The starting design is an 88-residue minibinder that lays two helices against a TIR domain-containing protein from fabids. Its structures and all the effects described here come from a structure prediction model, so real binding may differ.

Target: MASASSSSWTYDVFLSFRGEDTRRSLTSTLYNALRQSGIHAFMDDSGIKRGENISRSLLQAIQRSRMAIIIFSQNYASSRWCMDELLQIMECHRTQAQMVIPIFYKVDPSDVRHHRGSYDIATTGSWRNDRVFQWRKALTAAANIAGFTSTIL

Starting binder: METRRERIRRRRNRRWRRIFIRILRVLSKFIEKLALKADDDDGDEEELKARRKKIRKKLRRITRRRLKYADKVLEKLDEEEEREEEEE

A model of the two together, with the target as the first chain:
């Protein structure tokens, strides 16, 4: 497995988020604040999912970001696109020492960690396979990272 | 005596750390505003001051933990690069 190249970073931050929940509010505001502070952030402006697979350009954006910020919101885990992004982010975290910062927006981190409520993807999904197992492991791993919550818990 | 490769690595690590600090400051200010805005309807000034202090304390703790993690990541990357150089 190749190590992250220190000379080829394209972005400082990759923003992973569910557009339906946060694009016009939380995520756009954060993106602008990062830009105003001189931080080069990636935010997919398409807003529309295409296909079931992460594109090559999106995978490269994840791999070439110094760190990733994951915005866990109510409908994040109901999106296969978001969950596949999470897998790639957590893989980069494990293999390339990419820093990950979770933000828990109106969701309890323990529900993400323990797959409860809207994060119970086995109940909300129509399949049982190795993909769901990997998704659940990634959620737990991400929720165990010290991150920010939008409410005092 | 520090080598050229060690100087380049040290400068890279300092740049990464400065970027991480800047990002964490943006996040802390951003989250503070969100947390206070959620309870913005009505409030005693003393309750608001106490809530703001509690939020800031939590944000400082998280920021410190993330910075400590970043330093460990940079140390691990330096160790891996040294191993690869020795194997060459």
């Amino acid at each position: 497995m190749a190590s992250a190249s220190s000379s080829s970073w394209t972005y400082d931050v990759f923003l992973s988020f569910r557009g339906e929940d946060t694009r016009r509010s939380l995520t756009s505001t954060l993106y602008n604040a990062l830009r105003q502070s001189g931080i080069h952030a990636f935010m997919d402006d398409s807003g529309i999912k295409r296909g079931e697979n992460i594109s090559r350009s999106l995978l490269q954006a994840i791999q070439r970001s110094r760190m990733a910020i994951i915005i866990f919101s109510q409908n994040y885990a109901s999106s296969r696109w978001c969950m596949d992004e999470l897998l790639q982010i957590m893989e980069c975290h494990r293999t390339q020492a990419q820093m990950v910062i979770p933000i828990f927006y109106k969701v309890d981190p323990s529900d993400v960690r323990h797959h409860r409520g809207s994060y119970d993807i086995a109940t909300t999904g129509s399949w049982r396979n190795d993909r769901v197992f990997q998704w659940r492991k990634a959620l737990t791993a991400a929720a165990n990272i010290a991150g920010f919550t939008s409410t005092i818990l | 005596m520090e080598t050229r490769r060690e100087r380049i690595r040290r400068r890279r690590n300092r740049r990464w750390r400065r970027i991480f600090i800047r990002i964490l400051r943006v996040l802390s200010k951003f989250i503070e505003k969100l947390a206070l805005k959620a309870d913005d309807d009505d409030g005693d000034e003393e309750e608001l001051k106490a809530r703001r202090k509690k939020i800031r304390k939590k944000l400082r703790r998280i920021t410190r933990r993330r910075l400590k993690y970043a330093d460990k990541v940079l140390e691990k990357l330096d160790e891996e690069e040294e191993r690869e150089e020795e194997e060459e």

The binder's first helix presents a greasy stripe, including W16, F20, I23, L27 and F30, to target residues such as L30, M67, I69 and I101. The second helix runs past the target's loop around F148 and on toward its H93 and A97. Each round edits the baseline, the best design so far, and edited positions always belong to the binder.

What does K to R at position 58 do?

Prediction: The modelled interface is about as good as before. Lysine hydrogen-bonds to target T149, while arginine only grazes T149 and L153, so that bond appears dispensable. The baseline stays.

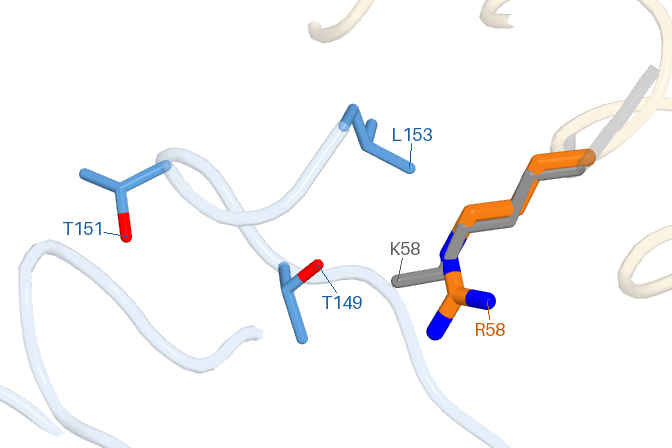
K to R at position 58 near target T149, T151 and L153, with the old side chain gray, the new one orange and the target's residues blue. The close-ups each come from a single predicted structure, whose polar contacts are dashed; the text counts only contacts that most of the models share.

How about K to Y at position 54?

Prediction: Expected binding hardly changes. This second-helix lysine has no lasting contact, and tyrosine reaches target L153. Binder L34 also gains target Y105, but binder R65 loses target A146. The edit is dropped.

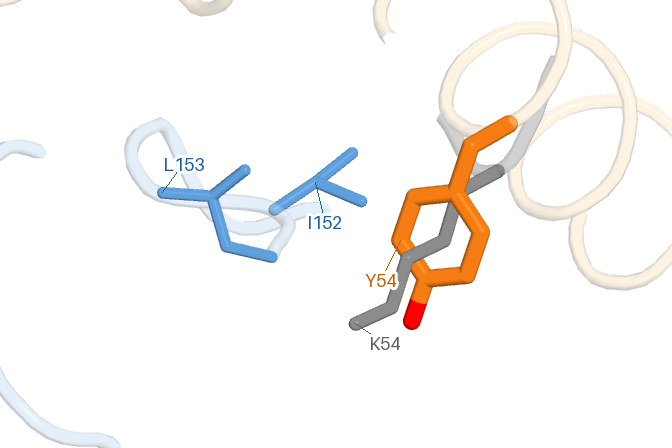
K to Y at position 54, beside target I152 and L153.

What follows from A to I at position 35, L to N at 59 and I to V at 62?

Prediction: The modelled interface improves, making this the new baseline. N59 keeps leucine's contact with target F148 and adds a hydrogen bond to the backbone of target T149. The smaller V62 retains target G147 and F148 and adds A146, while I35, like alanine, merely brushes target S150. Elsewhere, binder I55 gains target T151, and binder R66 and Y69 lose hydrogen bonds. A closer fit to the loop is plausible, but no single edit can take the credit.

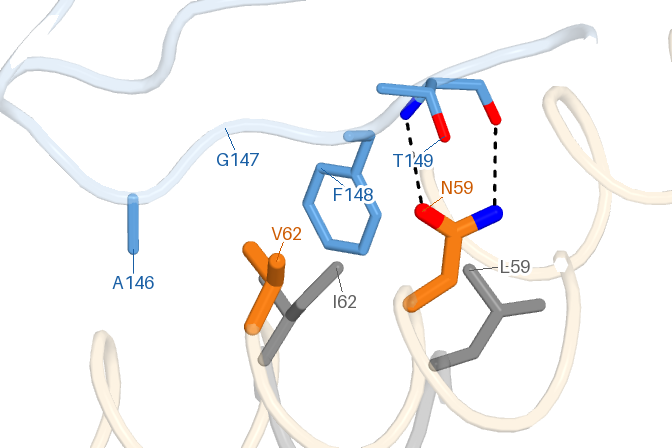
I to V at position 62 and L to N at 59, along target A146, G147, F148 and T149.

What happens with L to E at position 34?

Prediction: The design is about as likely to bind, by the model, and the baseline stands. Leucine rests on target L26, Y105 and S150, whereas glutamate keeps only L26. This part of the first helix seems to tolerate a charge.

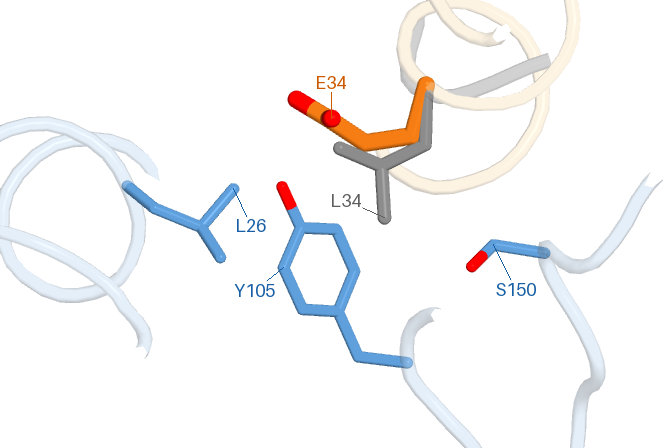
L to E at position 34, with target L26, Y105 and S150.

And I to A at position 55?

Prediction: This is expected to be a much weaker binder, and is discarded. Isoleucine packs against target T151 and I152, but alanine holds neither. The binder shifts, and its R22 loses target S37 and I39, suggesting that bulk at 55 helps seat the whole molecule.

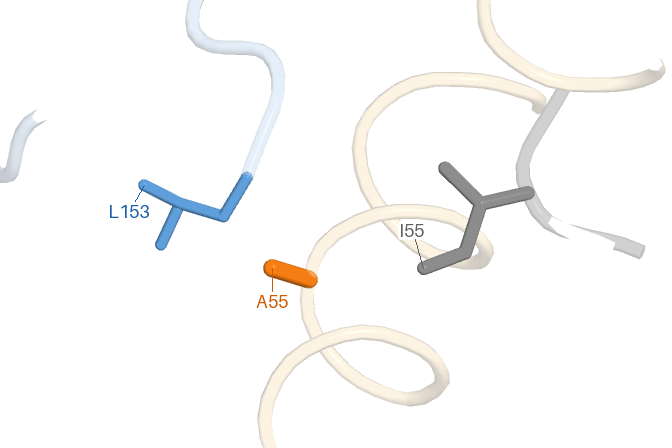
I to A at position 55 near target L153, with the old binder laid onto the new pose.

Does E to T at position 81 matter?

Prediction: Computed binding is essentially unchanged. Neither side chain, late in the second helix, keeps a contact with the target, which probably explains it. Glutamate stays.

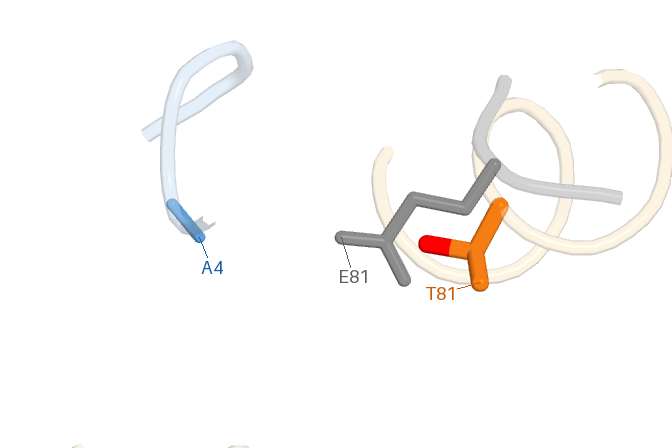
E to T at position 81, shown with target A4.

What comes of L to Y at position 24, R to V at 65 and A to Y at 70?

Prediction: The modelled interface deteriorates, so the edits are set aside. Y24 adds target M99 and I101 to leucine's contact with F148. However, V65 gives up target A146, and Y70 loses alanine's faint touch on target M99. The pose moves and binder I55 loses target T151. The bulky rings may displace the helices, though their effects cannot be separated from valine's.

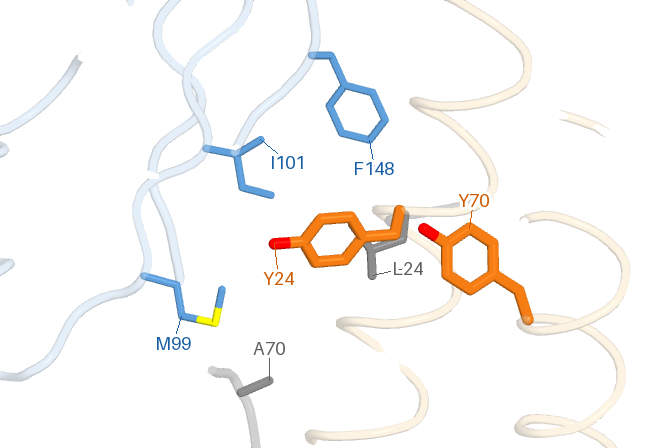
L to Y at position 24 and A to Y at 70, with target M99, I101 and F148.

What about K to R at position 54?

Prediction: The design is predicted to bind about equally well. In the current baseline, lysine leans on target I152, which arginine only skims. That contact seems to matter little, and lysine stays.

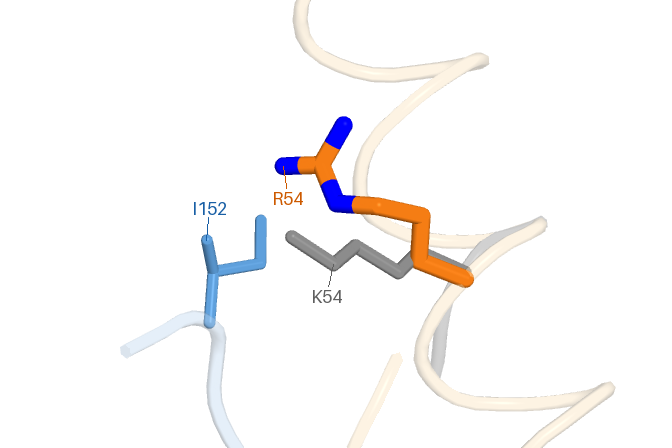
K to R at position 54, next to target I152.

How do F to P at position 20, L to A at 34 and E to K at 84 fare?

Prediction: The combination is computed to be unfavorable and is dropped. Phenylalanine covers target M67 and M99, whereas proline just grazes target R66 and M67. A34 keeps only a trace of contact with target L26, and position 84 stays clear of the target. Proline, which disrupts helices, is the likeliest culprit, but it is not tested alone.

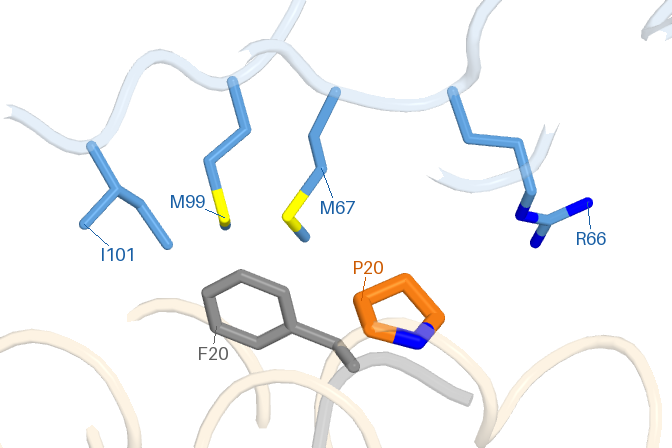
F to P at position 20, facing target R66, M67, M99 and I101.

What is the effect of V to E at position 26, L to F at 27 and E to N at 81?

Prediction: This design is far less likely to bind, by the model, and the baseline holds. E26 trades valine's packing on target A33 and L34 for a hydrogen bond to target S37. F27 keeps target L30, I69 and I101 and adds I103 and F148, while 81 remains out of contact. A charge beside nonpolar residues, an oversized ring or both could be responsible.

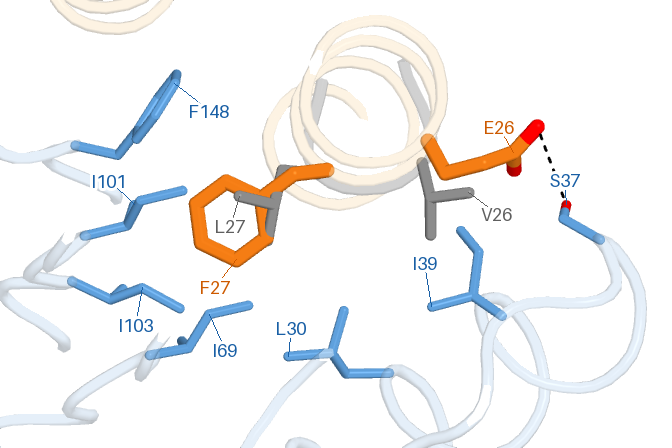
L to F at position 27 and V to E at 26, among target L30, S37, I69, I101, I103 and F148.

What does N to D at position 59 do?

Prediction: The design is predicted to bind much worse, so asparagine stays. The packing on target F148 and the bond to the target's T149 backbone both vanish. The binder shifts, leaving aspartate barely reaching target T151 and I152. Aspartate has asparagine's shape but is charged and lacks its hydrogen-bond donor. Since leucine also sits against F148, the charge may be the larger problem.

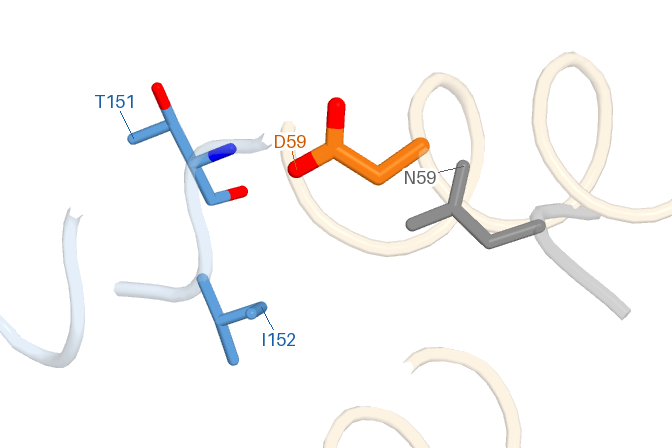
N to D at position 59 near target T151 and I152, with the old binder laid onto the new pose.

How about E to L at position 80?

Prediction: This is expected to be a stronger binder, and becomes the baseline. Glutamate has no persistent partner, but leucine packs against target Q96, extending the second helix's footprint. Binder W16 also gains target M67 and M99, and binder I23 gains target L34, although binder R66 loses target I101. The benefit may therefore include better seating of the first helix.

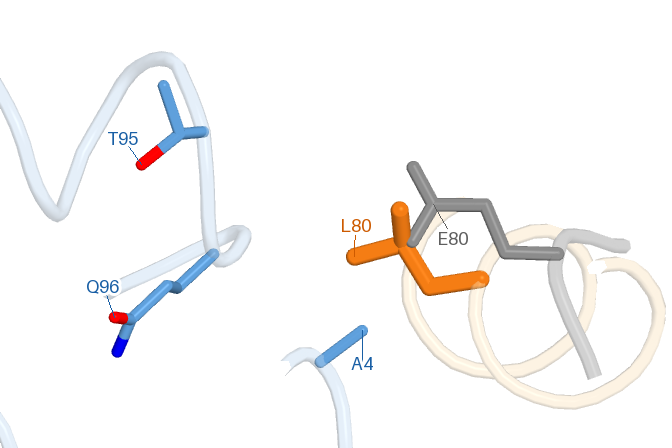
E to L at position 80 near target A4, T95 and Q96, with the old binder laid onto the new pose.

What follows from V to I at position 26, I to M at 31 and K to R at 58?

Prediction: The modelled interface holds roughly level, and the baseline remains. I26 adds target S37 to A33 and L34, and M31 adds target T149 and S150 to I103 and F148. R58 loosens lysine's contact with target T149, and binder I23 and L34 each lose a partner. These conservative swaps appear to rearrange the packing without a net gain.

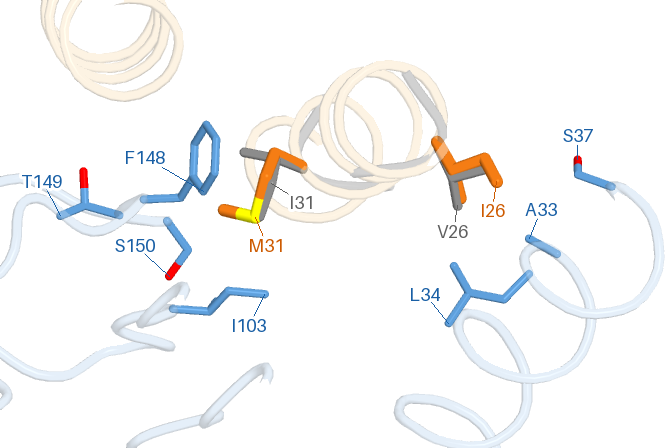
V to I at position 26 and I to M at 31, with target A33, L34, S37, I103, F148, T149 and S150.

And L to I at position 27?

Prediction: Expected binding is much the same, so leucine stays. Isoleucine keeps target I69 and I101 and exchanges L30 for I103 and F148. This hydrophobic patch apparently accepts either shape.

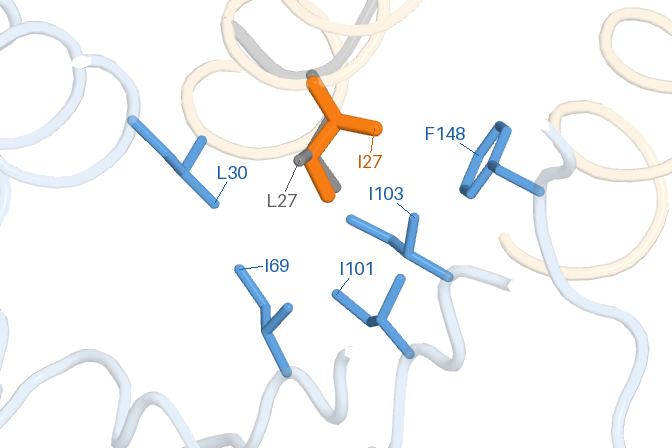
L to I at position 27, amid target L30, I69, I101, I103 and F148.

What happens with R to H at position 12, I to W at 19 and F to M at 20?

Prediction: The set is computed to be strongly unfavorable and is discarded. Position 12 stays marginal near target S6. W19 replaces isoleucine's packing on target D12 and R66 with glancing contacts. M20 keeps target M67 and M99 but loses I101, and binder W16 loses both methionines. The first helix seems to fit less snugly, though no one edit can be blamed.

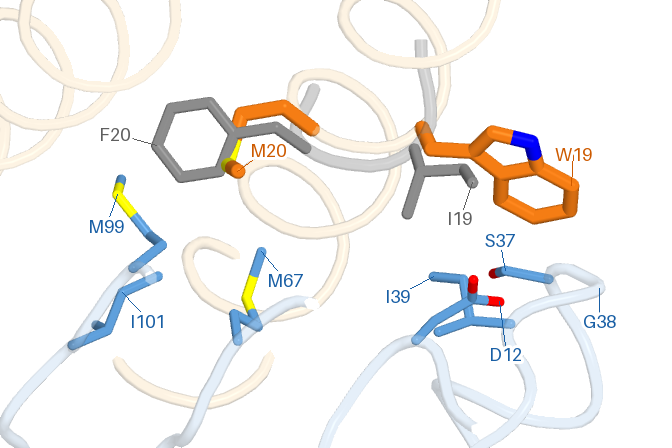
I to W at position 19 and F to M at 20, with target D12, G38, I39, M67, M99 and I101.

What about L to Q at position 27?

Prediction: The design is much less likely to bind, by the model, which finds no reliable placement for it. Leucine nestles among target L30, I69 and I101, where a polar amide would probably lose water without finding hydrogen-bond partners. The baseline is kept.

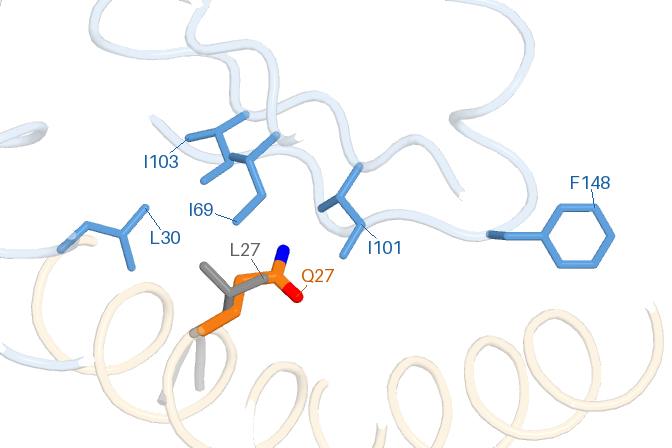
L to Q at position 27, with target L30, I69, I101, I103 and F148.

How do L to K at position 34, I to M at 55 and R to T at 66 fare?

Prediction: The design is predicted to bind worse, and the edits are dropped. K34 abandons target L26, Y105 and S150. M55 keeps target S150 and I152 but swaps T151 for T149. T66 touches target I101, giving up arginine's packing on target M99 and its hydrogen bond to the target's V100 backbone. Any of these losses could contribute.

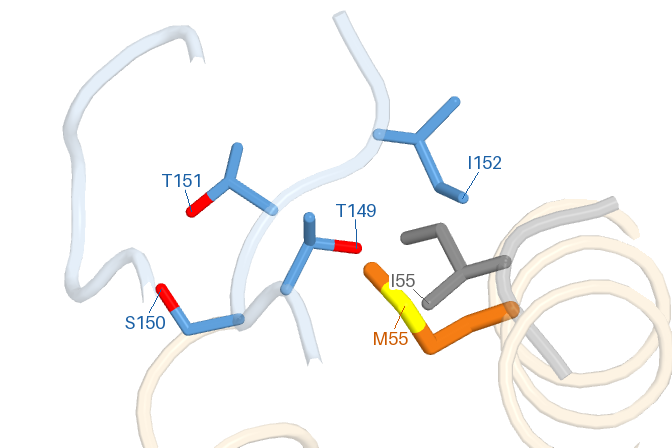
I to M at position 55, against target T149, S150, T151 and I152.

The best design overall carries A to I at position 35, L to N at 59, I to V at 62 and E to L at 80. It is predicted to bind far better than the start, with a confidently modelled interface.

Final binder: METRRERIRRRRNRRWRRIFIRILRVLSKFIEKLILKADDDDGDEEELKARRKKIRKKNRRVTRRRLKYADKVLEKLDELEEREEEEE

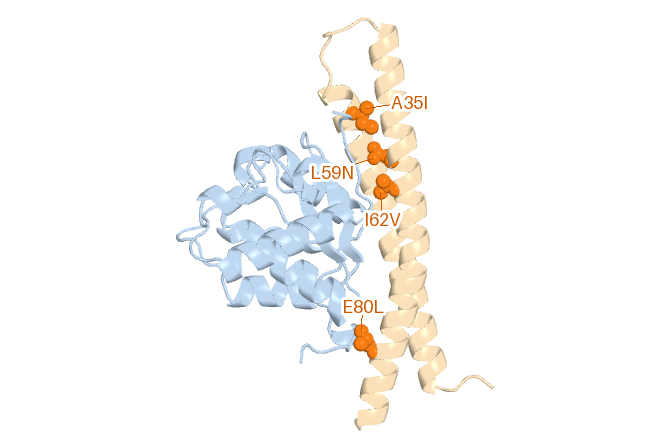
The whole final complex, with the target pale blue, the binder pale orange and side chains that differ from the start as orange spheres.

For this target, the predictions favor a hydrophobic first helix, with binder W16 and F20 on target M67 and M99, I23 and V26 by target L34, and leucine or isoleucine at 27 against target I69 and I101. On the second helix, they favor a sizeable nonpolar residue at 55 and an uncharged one at 59, with asparagine there and valine at 62 fitting the target's F148 loop. Leucine at 80 extends the interface to target Q96. Binder positions 34, 54, 58 and 81 tolerate the single edits tried.

The clearest things to avoid, by the model, are a polar side chain at 27, a tiny one at 55 and a negative charge at 59. Proline at 20, glutamate at 26 and larger aromatics at 19, 24, 27 or 70 are also suspect, but that evidence comes only from combined edits.